# Designing an antibody Fv against a salmonid chemokine

The target is a chemokine interleukin-8-like domain-containing protein from Salmoninae.

Target sequence: MKCVIKCYSFCLLFLTAFLMHRRQRCLCLKTRDRVNSSNIVQSTVHQRSAMCDHVEIVVKLKIPSKHICLNPDSKMGRRIQTKWNLKN

Starting heavy chain (HC) and light chain (LC), each numbered sequentially: VH: EVQLVESGGGVVQPGGSLRLSCAASGFTISDARMHWVRQAPGKGLEWVSVIGYDPEYKYYADSVKGRFSISRDDSKNSLYLQMNSLRTEDTALYYCAKLYSGDYDDDDDDRYYLDVWGQGTTVTVSS VL: QSVLTQPPSASGTPGQRVTISCSGSSSIDDDDYINWYQQLPGTAPKLLIYSNNKRPSGVPDRFSGSKSGTSASLAISGLQSEDEADYYCAARGGYGGIVFGGGTKLTVL

Structure prediction before any mutation:
């Protein structure tokens, strides 16, 4: 009984800390509305999840080679989401 | 002619509530992202809130989060700011502003600026 | 939280060139675009420069903008008395917000 009660309380505290930590696991710190579309070599759409309650659109640029986040409500973001949803 | 006209400002006590309105004309309000920006007396500009093309996308400055609510009524072509639990530091001139929503001139342009502003409505929170 | 830092004031005499700086420790990098707004006394702000260095229609070419690294600058050549105003730099904030600089009060002597 004592061990079960202690384990439950500890698990509840751990669960609440884990859930709060998961809310802070979004990939994007800031977003843009657009980039040069010919510079995009890859697009990925991350749907809302337990890890991040925002839709996240990550594009990989050719030059310079890096990742940029797009605003899902932007015109470019909406077009990328539509294309992504048709593929998947 | 594109215009924004704010209304609903006034004097309220701390802890009170106020609802600001912004009537848009010359464009369809749902075709633009709309912002509230405030300016305390003698101070600089402070961004308050934005509503996206899809009104499900709403964002707030940390200083107002949980107290202010942005909304849009497309049938009235109007933007609103519901302000609750008002504090003295919320005293400011409140501007309604439209984000640029036109076409871009080149492929690497990210036009993120407020192209139309209203004249503002004054909110005073004092005991 | 992003901060854009501007000098609180600047001054010049008619005909001279004045520059106003805008810097951000974490708000400005190579991917950021800086806009500038002019606020004449008793009026709403008006867009002056967008996308670092572009002028909207109706803005005189004596106004120019530039950006290098984490710093941006507004330059006003041929200073005129009507240029007496507050000037704000601005950048995109997270998730659709806007970060404004603290503003620079320009006085024409």
């Amino acid at each position: 009984m004592k061990c079960v009660i202690k384990c439950y309380s500890f698990c509840l505290l751990f669960l609440t800390a884990f859930l709060m930590h998961r809310r802070q696991r979004c990939l994007c710190l800031k977003t843009r509305d657009r980039v040069n579309s010919s510079n995009i070599v890859q697009s990925t759409v991350h749907q809302r999840s337990a890890m991040c309650d925002h839709v996240e659109i990550v594009v990989k640029l050719k030059i310079p080679s890096k990742h940029i986040c797009l605003n899902p409500d932007s015109k470019m973001g909406r077009r990328i989401q539509t294309k992504w949803n048709l593929k998947n | 002619e594109v215009q924004l006209v704010e209304s609903g400002g006034g004097v309220v006590q701390p802890g009170g509530s106020l609802r600001l309105s912004c009537a848009a004309s010359g464009f369809t309000i749902s075709d633009a992202r709309m912002h509230w920006v405030r300016q305390a007396p003698g101070k600089g500009l402070e961004w308050v809130s934005v509503i996206g093309y899809d009104p499900e996308y709403k964002y707030y400055a940390d200083s107002v989060k949980g107290r202010f609510s942005i909304s849009r009524d497309d049938s009235k072509n109007s933007l609103y700011l519901q302000m609750n639990s008002l504090r003295t530091e919320d005293t400011a001139l409140y501007y309604c502003a439209k984000l640029y929503s036109g076409d871009y001139d080149d492929d690497d342009d990210d036009r993120y600026y407020l192209d139309v502003w209203g004249q503002g409505t004054t909110v005073t929170v004092s005991s | 939280q992003s901060v854009l830092t501007q000098p609180p004031s600047a001054s010049g005499t008619p005909g001279q060139r004045v520059t106003i700086s805008c810097s951000g420790s974490s708000s400005i990098d190579d991917d950021d675009y800086i806009n500038w707004y002019q606020q004449l006394p008793g009026t709403a702000p008006k867009l002056l420069i967008y996308s670092n260095n572009k002028r909207p229609s109706g803005v005189p070419d004596r106004f120019s903008g530039s950006k290098s690294g984490t710093s941006a600058s507004l330059a006003i050549s041929g200073l005129q008395s009507e240029d007496e105003a507050d000037y704000y730099c601005a950048a995109r904030g997270g998730y659709g917000g806007i970060v404004f600089g603290g503003g620079t009060k320009l006085t024409v002597l």

All structures and binding effects described here are computed predictions rather than measurements.

## Design 1

Problem: Hypothetically, would HC Y53L make this antibody worse at binding the target, or better?

Solution: Neither, by prediction, so the starting design remains the incumbent, the best so far. Leucine in this CDR-H2 position loses tyrosine's contact with target R78, but still rests against target D73 and hydrogen bonds to it through the backbone. The ring appears dispensable.

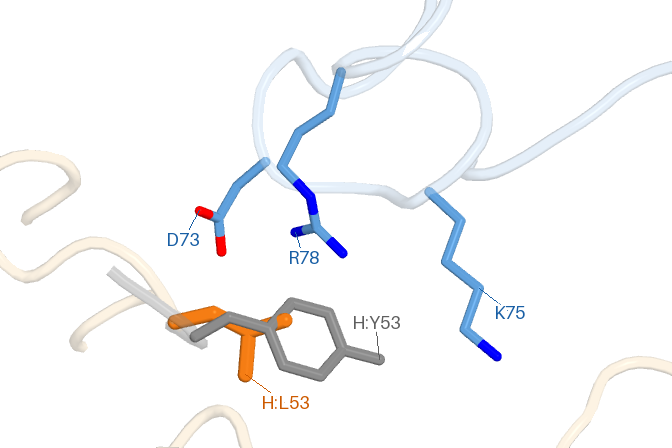
HC Y53L near target D73, K75 and R78, with the old side chain gray, the new one orange and target residues blue. Here and below, any dashes link polar atoms that lie close in one sampled model; a bond that most other predictions lack is treated as absent in the text.

## Design 2

Problem: If the HC Y57L variant were made, would it lose grip on the target?

Solution: No, its predicted grip stays about the same, and the incumbent stands. Tyrosine lies against target P72 and D73, whereas leucine reaches only D73. Contacts also shift in CDR-H3, which may offset that loss.

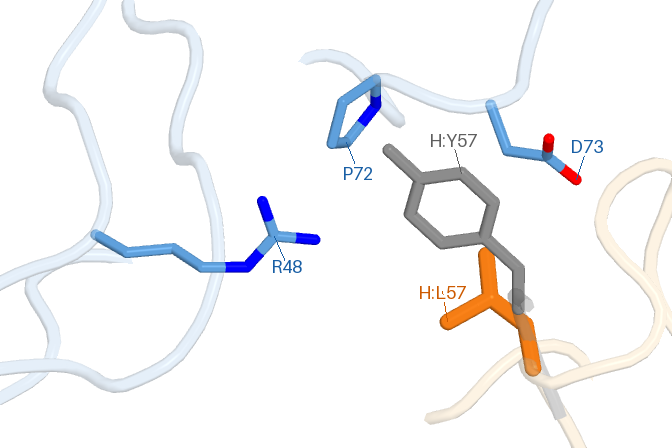
HC Y57L beside target R48, P72 and D73.

## Design 3

Problem: Is combining HC Y53G, Y59L and Y104E favourable or unfavourable for binding?

Solution: Neither; it looks neutral in the prediction and is not kept. Even glycine preserves the backbone hydrogen bond from HC 53 to target D73. HC L59 loses a faint contact with target H54, while HC E104 replaces packing against target R34 with a salt bridge. Gains and losses may cancel.

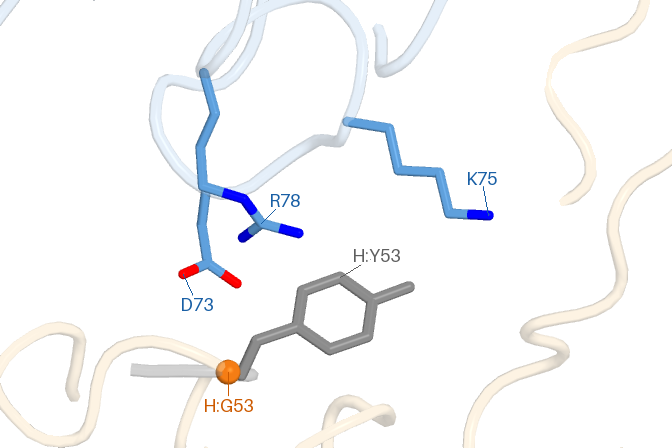
HC Y53G with target D73, K75 and R78.

## Design 4

Problem: Do HC Y53H and D109Q leave the antibody binding better or worse than the incumbent?

Solution: Neither; predicted binding is about equal, and the incumbent stays. Histidine adds hydrogen bonds to target D73 and R78, while glutamine gives up a glancing contact with target R34. Extra hydrogen bonds need not pay, perhaps because they replace bonds to water.

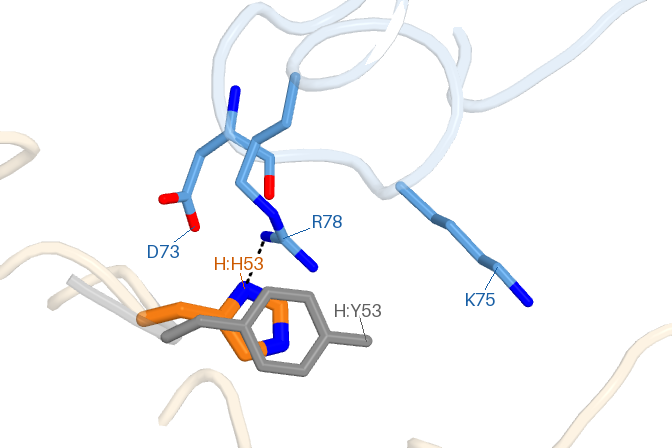
HC Y53H alongside target D73, K75 and R78.

## Design 5

Problem: HC Y104D: good idea or bad idea for binding?

Solution: Good idea; predicted affinity rises, and this becomes the incumbent. Tyrosine in CDR-H3 leans on target R34, which aspartate only grazes. Nearby, HC D108 takes over from HC D107 at target N36, adding a hydrogen bond, and HC D110 settles against target R32. The benefit may come from this rearrangement, or from more negative charge beside a basic patch.

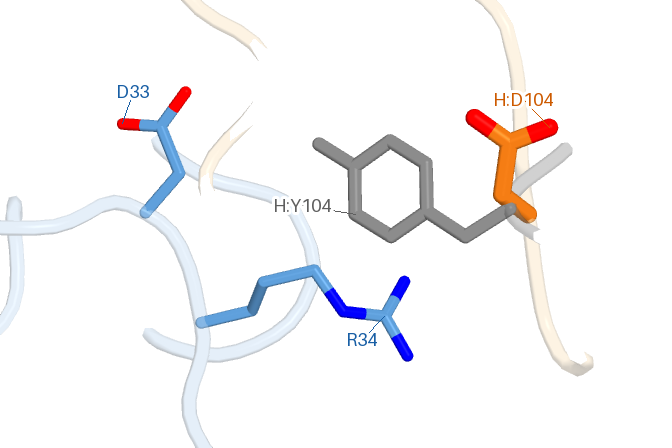
HC Y104D near target D33 and R34.

## Design 6

Problem: Do HC Y53W, D54K and Y57R together compromise binding relative to the incumbent?

Solution: Yes, predicted binding suffers severely, and the set is dropped. HC R57 gains a salt bridge to target D73, and HC W53 still lies against target D73 and R78. However, HC 53 and 54 lose their backbone hydrogen bonds to D73. That loss, or added positive charge facing a basic target, could be responsible; no single replacement can be blamed.

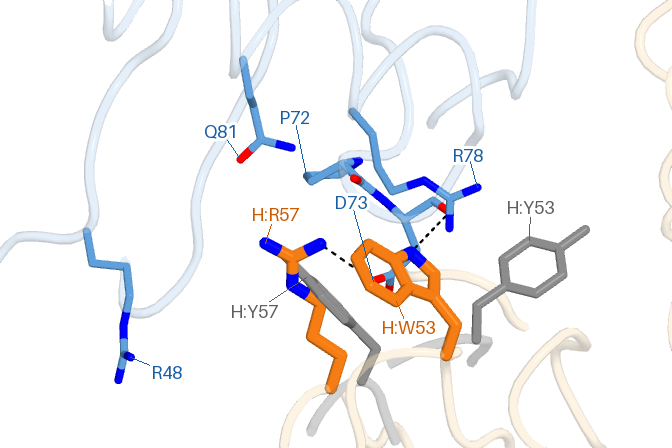
HC Y57R and Y53W among target R48, P72, D73, R78 and Q81.

## Design 7

Problem: Hypothetically, would HC G102D with R111P make binding worse or better?

Solution: Better, by prediction, and both enter the incumbent. Where glycine merely skims target K75, aspartate forms a salt bridge with target R34. HC D105 also gains contact with target K75 and a salt bridge to target R79. Proline hardly meets the target, but removes a positive charge and may stiffen CDR-H3. Their contributions cannot be separated here.

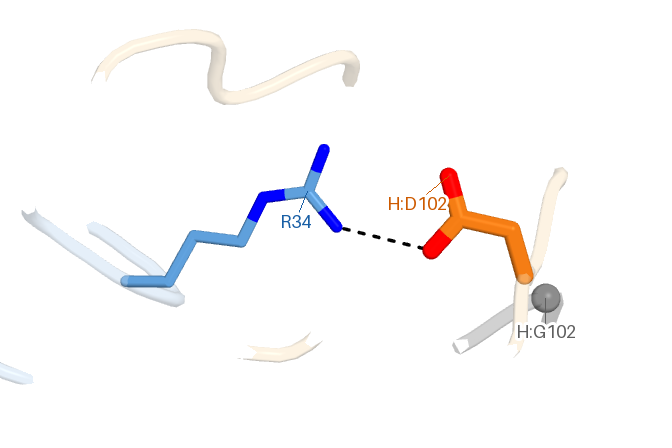
HC G102D next to target R34.

## Design 8

Problem: If a variant with HC Y53V, HC K58I and LC G94E were made, would it lose grip?

Solution: No, its modelled grip is much the same, so the incumbent holds. Valine retains the backbone bond to target D73, and HC 58 makes no lasting contact either way. LC E94 nestles against target L29, but LC D29 loses its salt bridge to target K30, possibly an even trade.

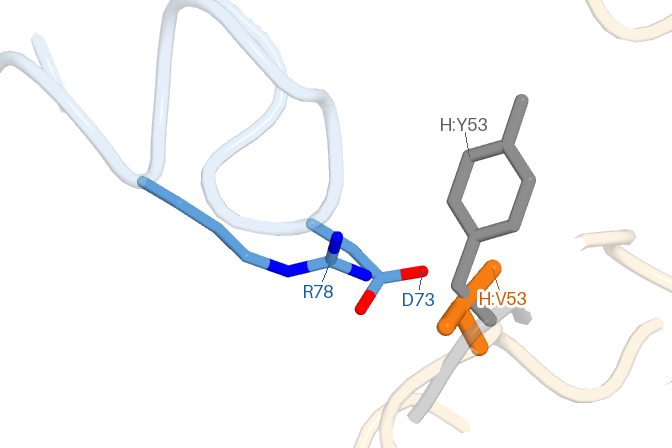
HC Y53V with target D73 and R78.

## Design 9

Problem: Are HC R33Y, D107W and D110K together favourable or unfavourable for binding?

Solution: Strongly unfavourable in the prediction, and none is kept. HC Y33 forfeits the salt bridge to target D33, bonding to target N71 and D73 instead. HC W107 loses the backbone pairing with target N36, and HC K110 abandons the aspartate's hold on target R32, D33 and R34. The antibody shifts on the target, plausibly because several anchors fail at once.

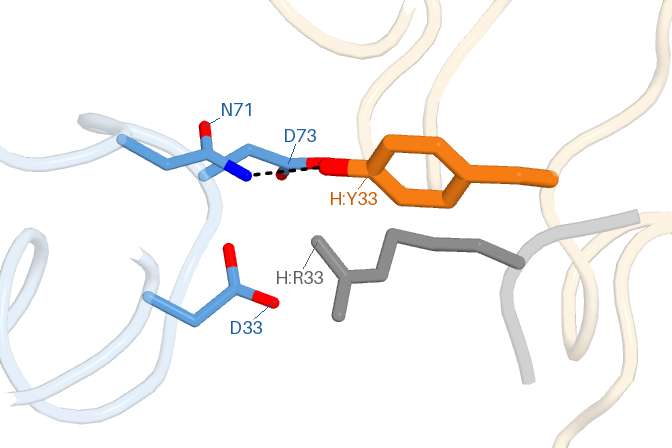
HC R33Y beside target D33, N71 and D73.

## Design 10

Problem: Does HC D107G leave the antibody binding better or worse than the incumbent?

Solution: Neither; computed binding looks about equal, and the incumbent remains. Glycine gives up packing against target R34, but its backbone pairs with target V35 as well as N36, and HC D109 gains a salt bridge to target R34. This position seems to work mainly through its backbone.

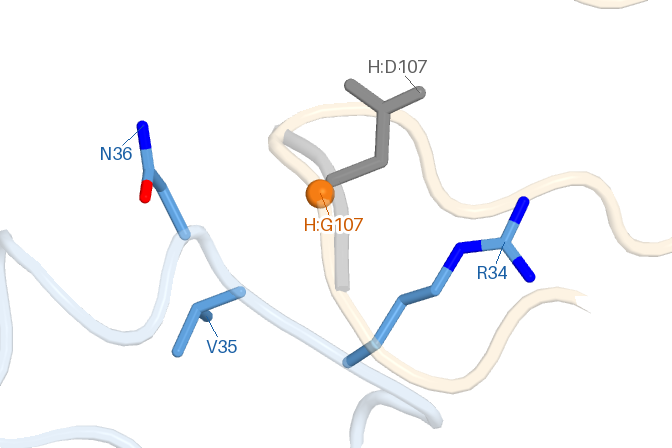
HC D107G along target R34, V35 and N36.

## Design 11

Problem: HC D102S plus D107G: good idea or bad idea for binding?

Solution: Neither, really. Predicted binding holds steady, and the pair is set aside. Serine exchanges the salt bridge to target R34 for a backbone hydrogen bond to target K75, while glycine again pairs with target V35 and N36. HC D109 now bridges to target R34, perhaps covering for the missing aspartate.

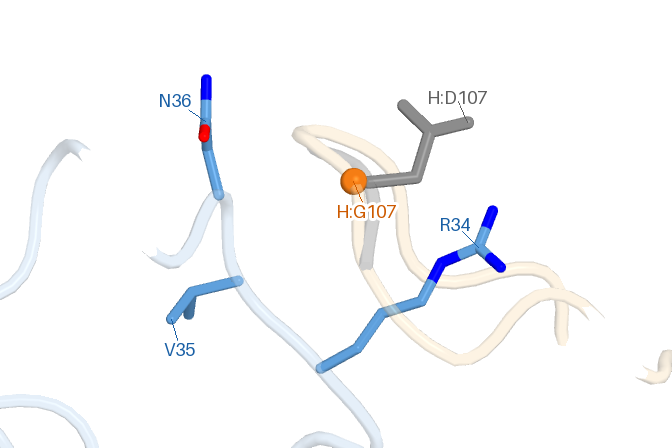
HC D107G near target R34, V35 and N36.

## Design 12

Problem: Do HC R33K and LC D31Y compromise binding relative to the incumbent?

Solution: Yes, they are predicted to weaken it and are dropped. Lysine preserves the salt bridge to target D33, but tyrosine in CDR-L1 loses the one to target K66 and finds no substitute. That lost charge pair is a plausible cause, although lysine may also be a poorer fit than arginine.

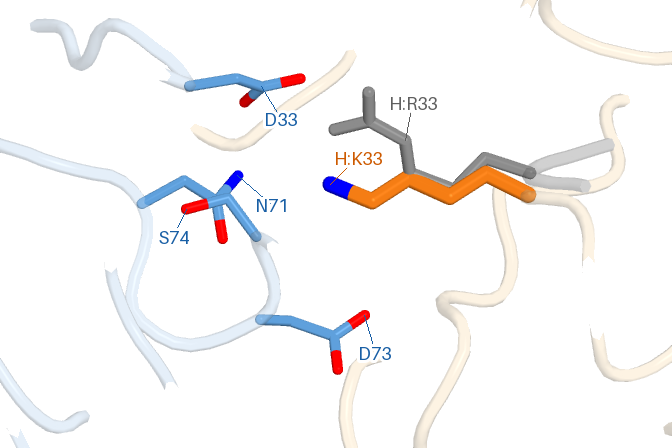
HC R33K with target D33, N71, D73 and S74.

## Design 13

Problem: Hypothetically, would HC P111A make this antibody worse at binding, or better?

Solution: Worse, by prediction, so proline stays. Neither residue does more than brush the target, so direct contacts do not explain the result. Elsewhere, HC D104 stops packing against target R34 and HC D106 loses contacts with target S37, though LC Y95 gains some. Proline may hold CDR-H3 in a useful shape.

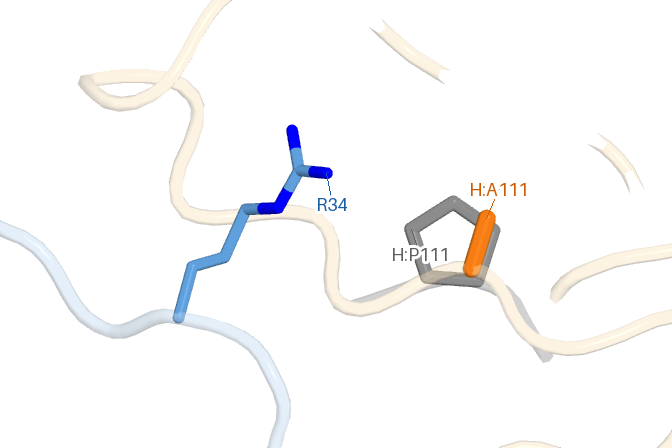
HC P111A near target R34.

## Design 14

Problem: If a variant with HC Y53V, HC D107G and LC G97R were made, would it lose grip?

Solution: No, its grip is expected to tighten, and all three join the incumbent. Valine keeps the backbone bond to target D73, glycine pairs with the backbone of target V35, and LC R97 makes no sustained contact. HC D105 adds a backbone bond to target R79, and HC D110 closes against target R34. Both HC replacements appear in earlier neutral designs, suggesting an indirect effect of the arginine or of the combination.

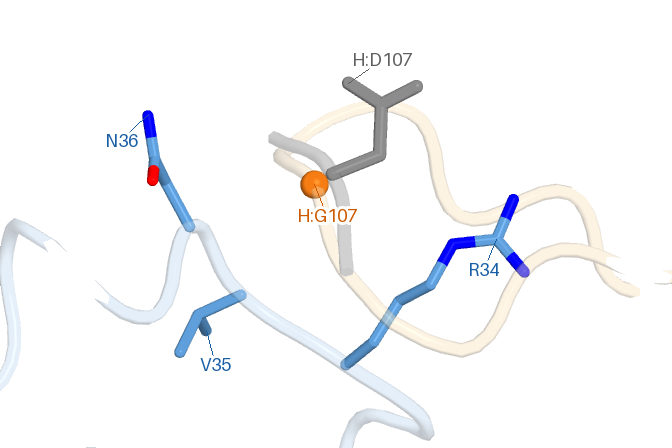
HC D107G beside target R34, V35 and N36.

## Design 15

Problem: Is combining HC Y57F, HC D106V and LC Y95R favourable or unfavourable for binding?

Solution: Highly unfavourable, as modelled, and the incumbent stands. Phenylalanine still covers target P72 and D73. Valine, however, loses the aspartate's hydrogen bonds to target S37 and its contact with target M76. Arginine in CDR-L3 vacates the tyrosine's seat among target C28, T31, H54 and P72. Either loss, or both, could drive the drop.

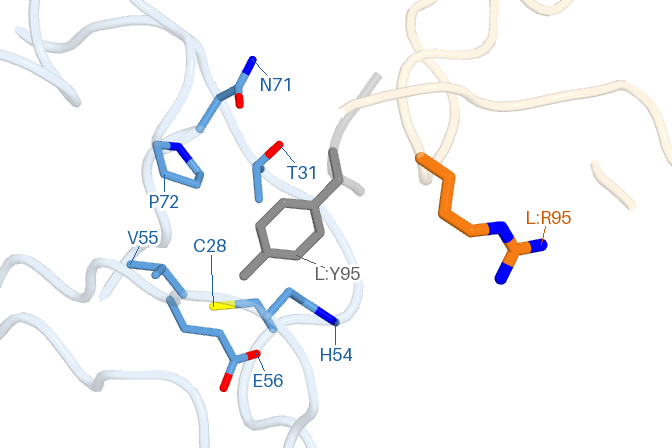
LC Y95R with target C28, T31, H54, V55 and P72.

## Design 16

Problem: Do HC Y57Q and LC D29E leave binding better or worse than the incumbent's?

Solution: Neither; predicted binding looks about equal, and they are not adopted. Glutamine touches target D73 but not P72, as leucine does at this position. LC E29 keeps its negative charge yet loses the salt bridge to target K30. That bridge may be expendable because LC D32 pairs with the same lysine.

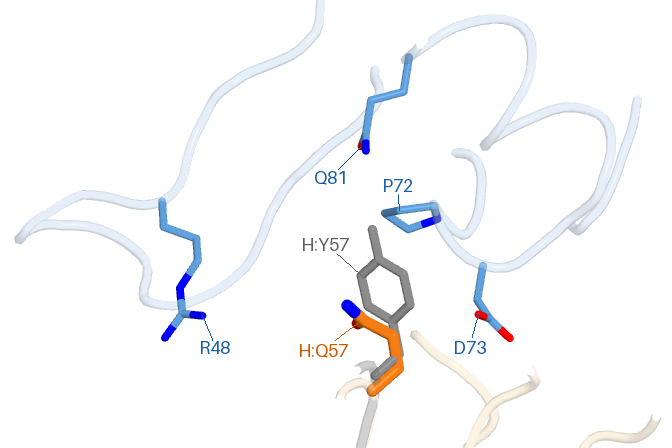
HC Y57Q among target R48, P72, D73 and Q81.

## Design 17

Problem: LC S26V, I28N and Y95A: good idea or bad idea for binding?

Solution: Bad idea; predicted binding drops, and the set is discarded. The CDR-L1 replacements lose only marginal contact with target K30. Alanine surrenders the tyrosine's broad packing and its hydrogen bonds to target T31 and V55, just grazing target L29. Together with design 15, this suggests that LC Y95 matters, though neither design isolates it.

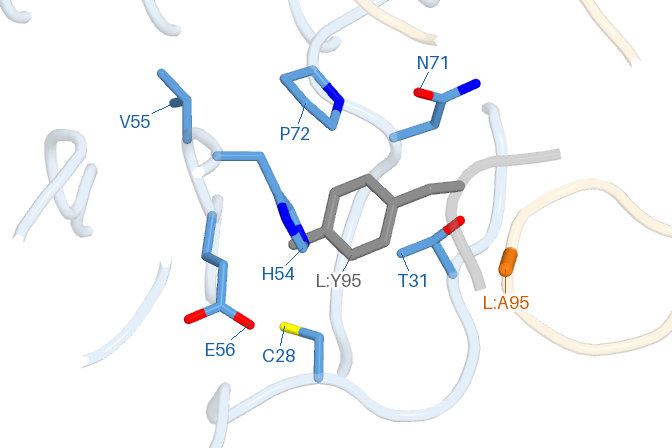
LC Y95A with target C28, T31, H54, V55 and P72.

## Design 18

Problem: Does HC D110W compromise binding relative to the incumbent?

Solution: Yes, computed binding weakens, so aspartate stays. Tryptophan still rests on target R34, but loses the salt bridge to target R32 and the hydrogen bond to the backbone of target D33. Those interactions apparently outweigh any repulsion between HC D110 and the like-charged D33.

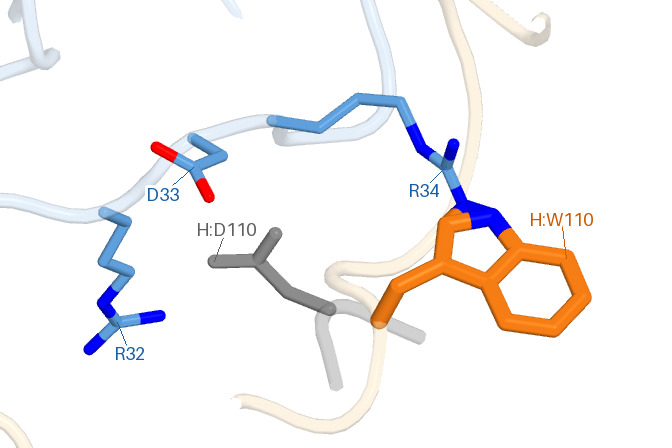
HC D110W against target R32, D33 and R34.

## The final design

The overall best is design 14, predicted to bind far better than the start. It carries HC Y53V, G102D, Y104D, D107G and R111P, with LC G97R.

Final sequence: VH: EVQLVESGGGVVQPGGSLRLSCAASGFTISDARMHWVRQAPGKGLEWVSVIGVDPEYKYYADSVKGRFSISRDDSKNSLYLQMNSLRTEDTALYYCAKLYSDDDDDGDDDPYYLDVWGQGTTVTVSS VL: QSVLTQPPSASGTPGQRVTISCSGSSSIDDDDYINWYQQLPGTAPKLLIYSNNKRPSGVPDRFSGSKSGTSASLAISGLQSEDEADYYCAARGGYGRIVFGGGTKLTVL

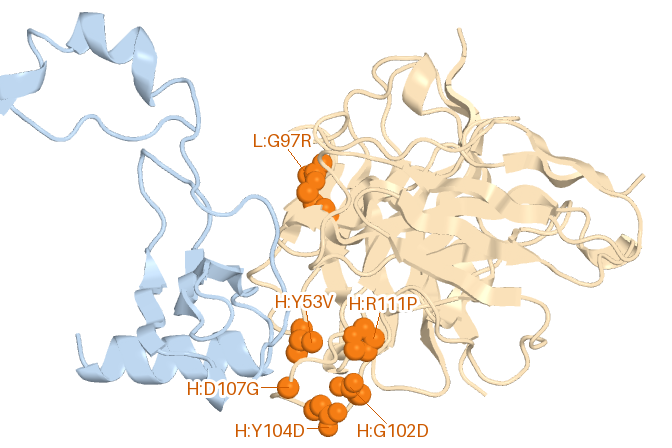
The whole final complex, with the target pale blue, the antibody pale orange and side chains that differ from the start as orange spheres.

## What this target wants

The predictions favour an acidic CDR-H3 spread across the target's basic surface. HC D110 pairs with target R32, HC D102 with target R34 and HC D105 with target R79, while HC D106 hydrogen bonds to target S37. Aspartate is preferred to tyrosine at HC 104, and proline to alanine at HC 111. Glycine suffices at HC 107.

Around that loop, the favoured designs keep LC Y95 seated among target C28, T31, H54 and P72, an acid at LC 31 for target K66, and arginine at HC 33 for target D33. They also preserve the backbone bonds from HC 53 and 54 to target D73, while tolerating varied side chains at HC 53 and 57.

The predictions argue against tryptophan at HC 110. With less certainty, because the replacements come in groups, they also discourage removing LC Y95, stripping the acids from HC 106 or LC 31, and putting lysine in place of aspartate at HC 54 or 110.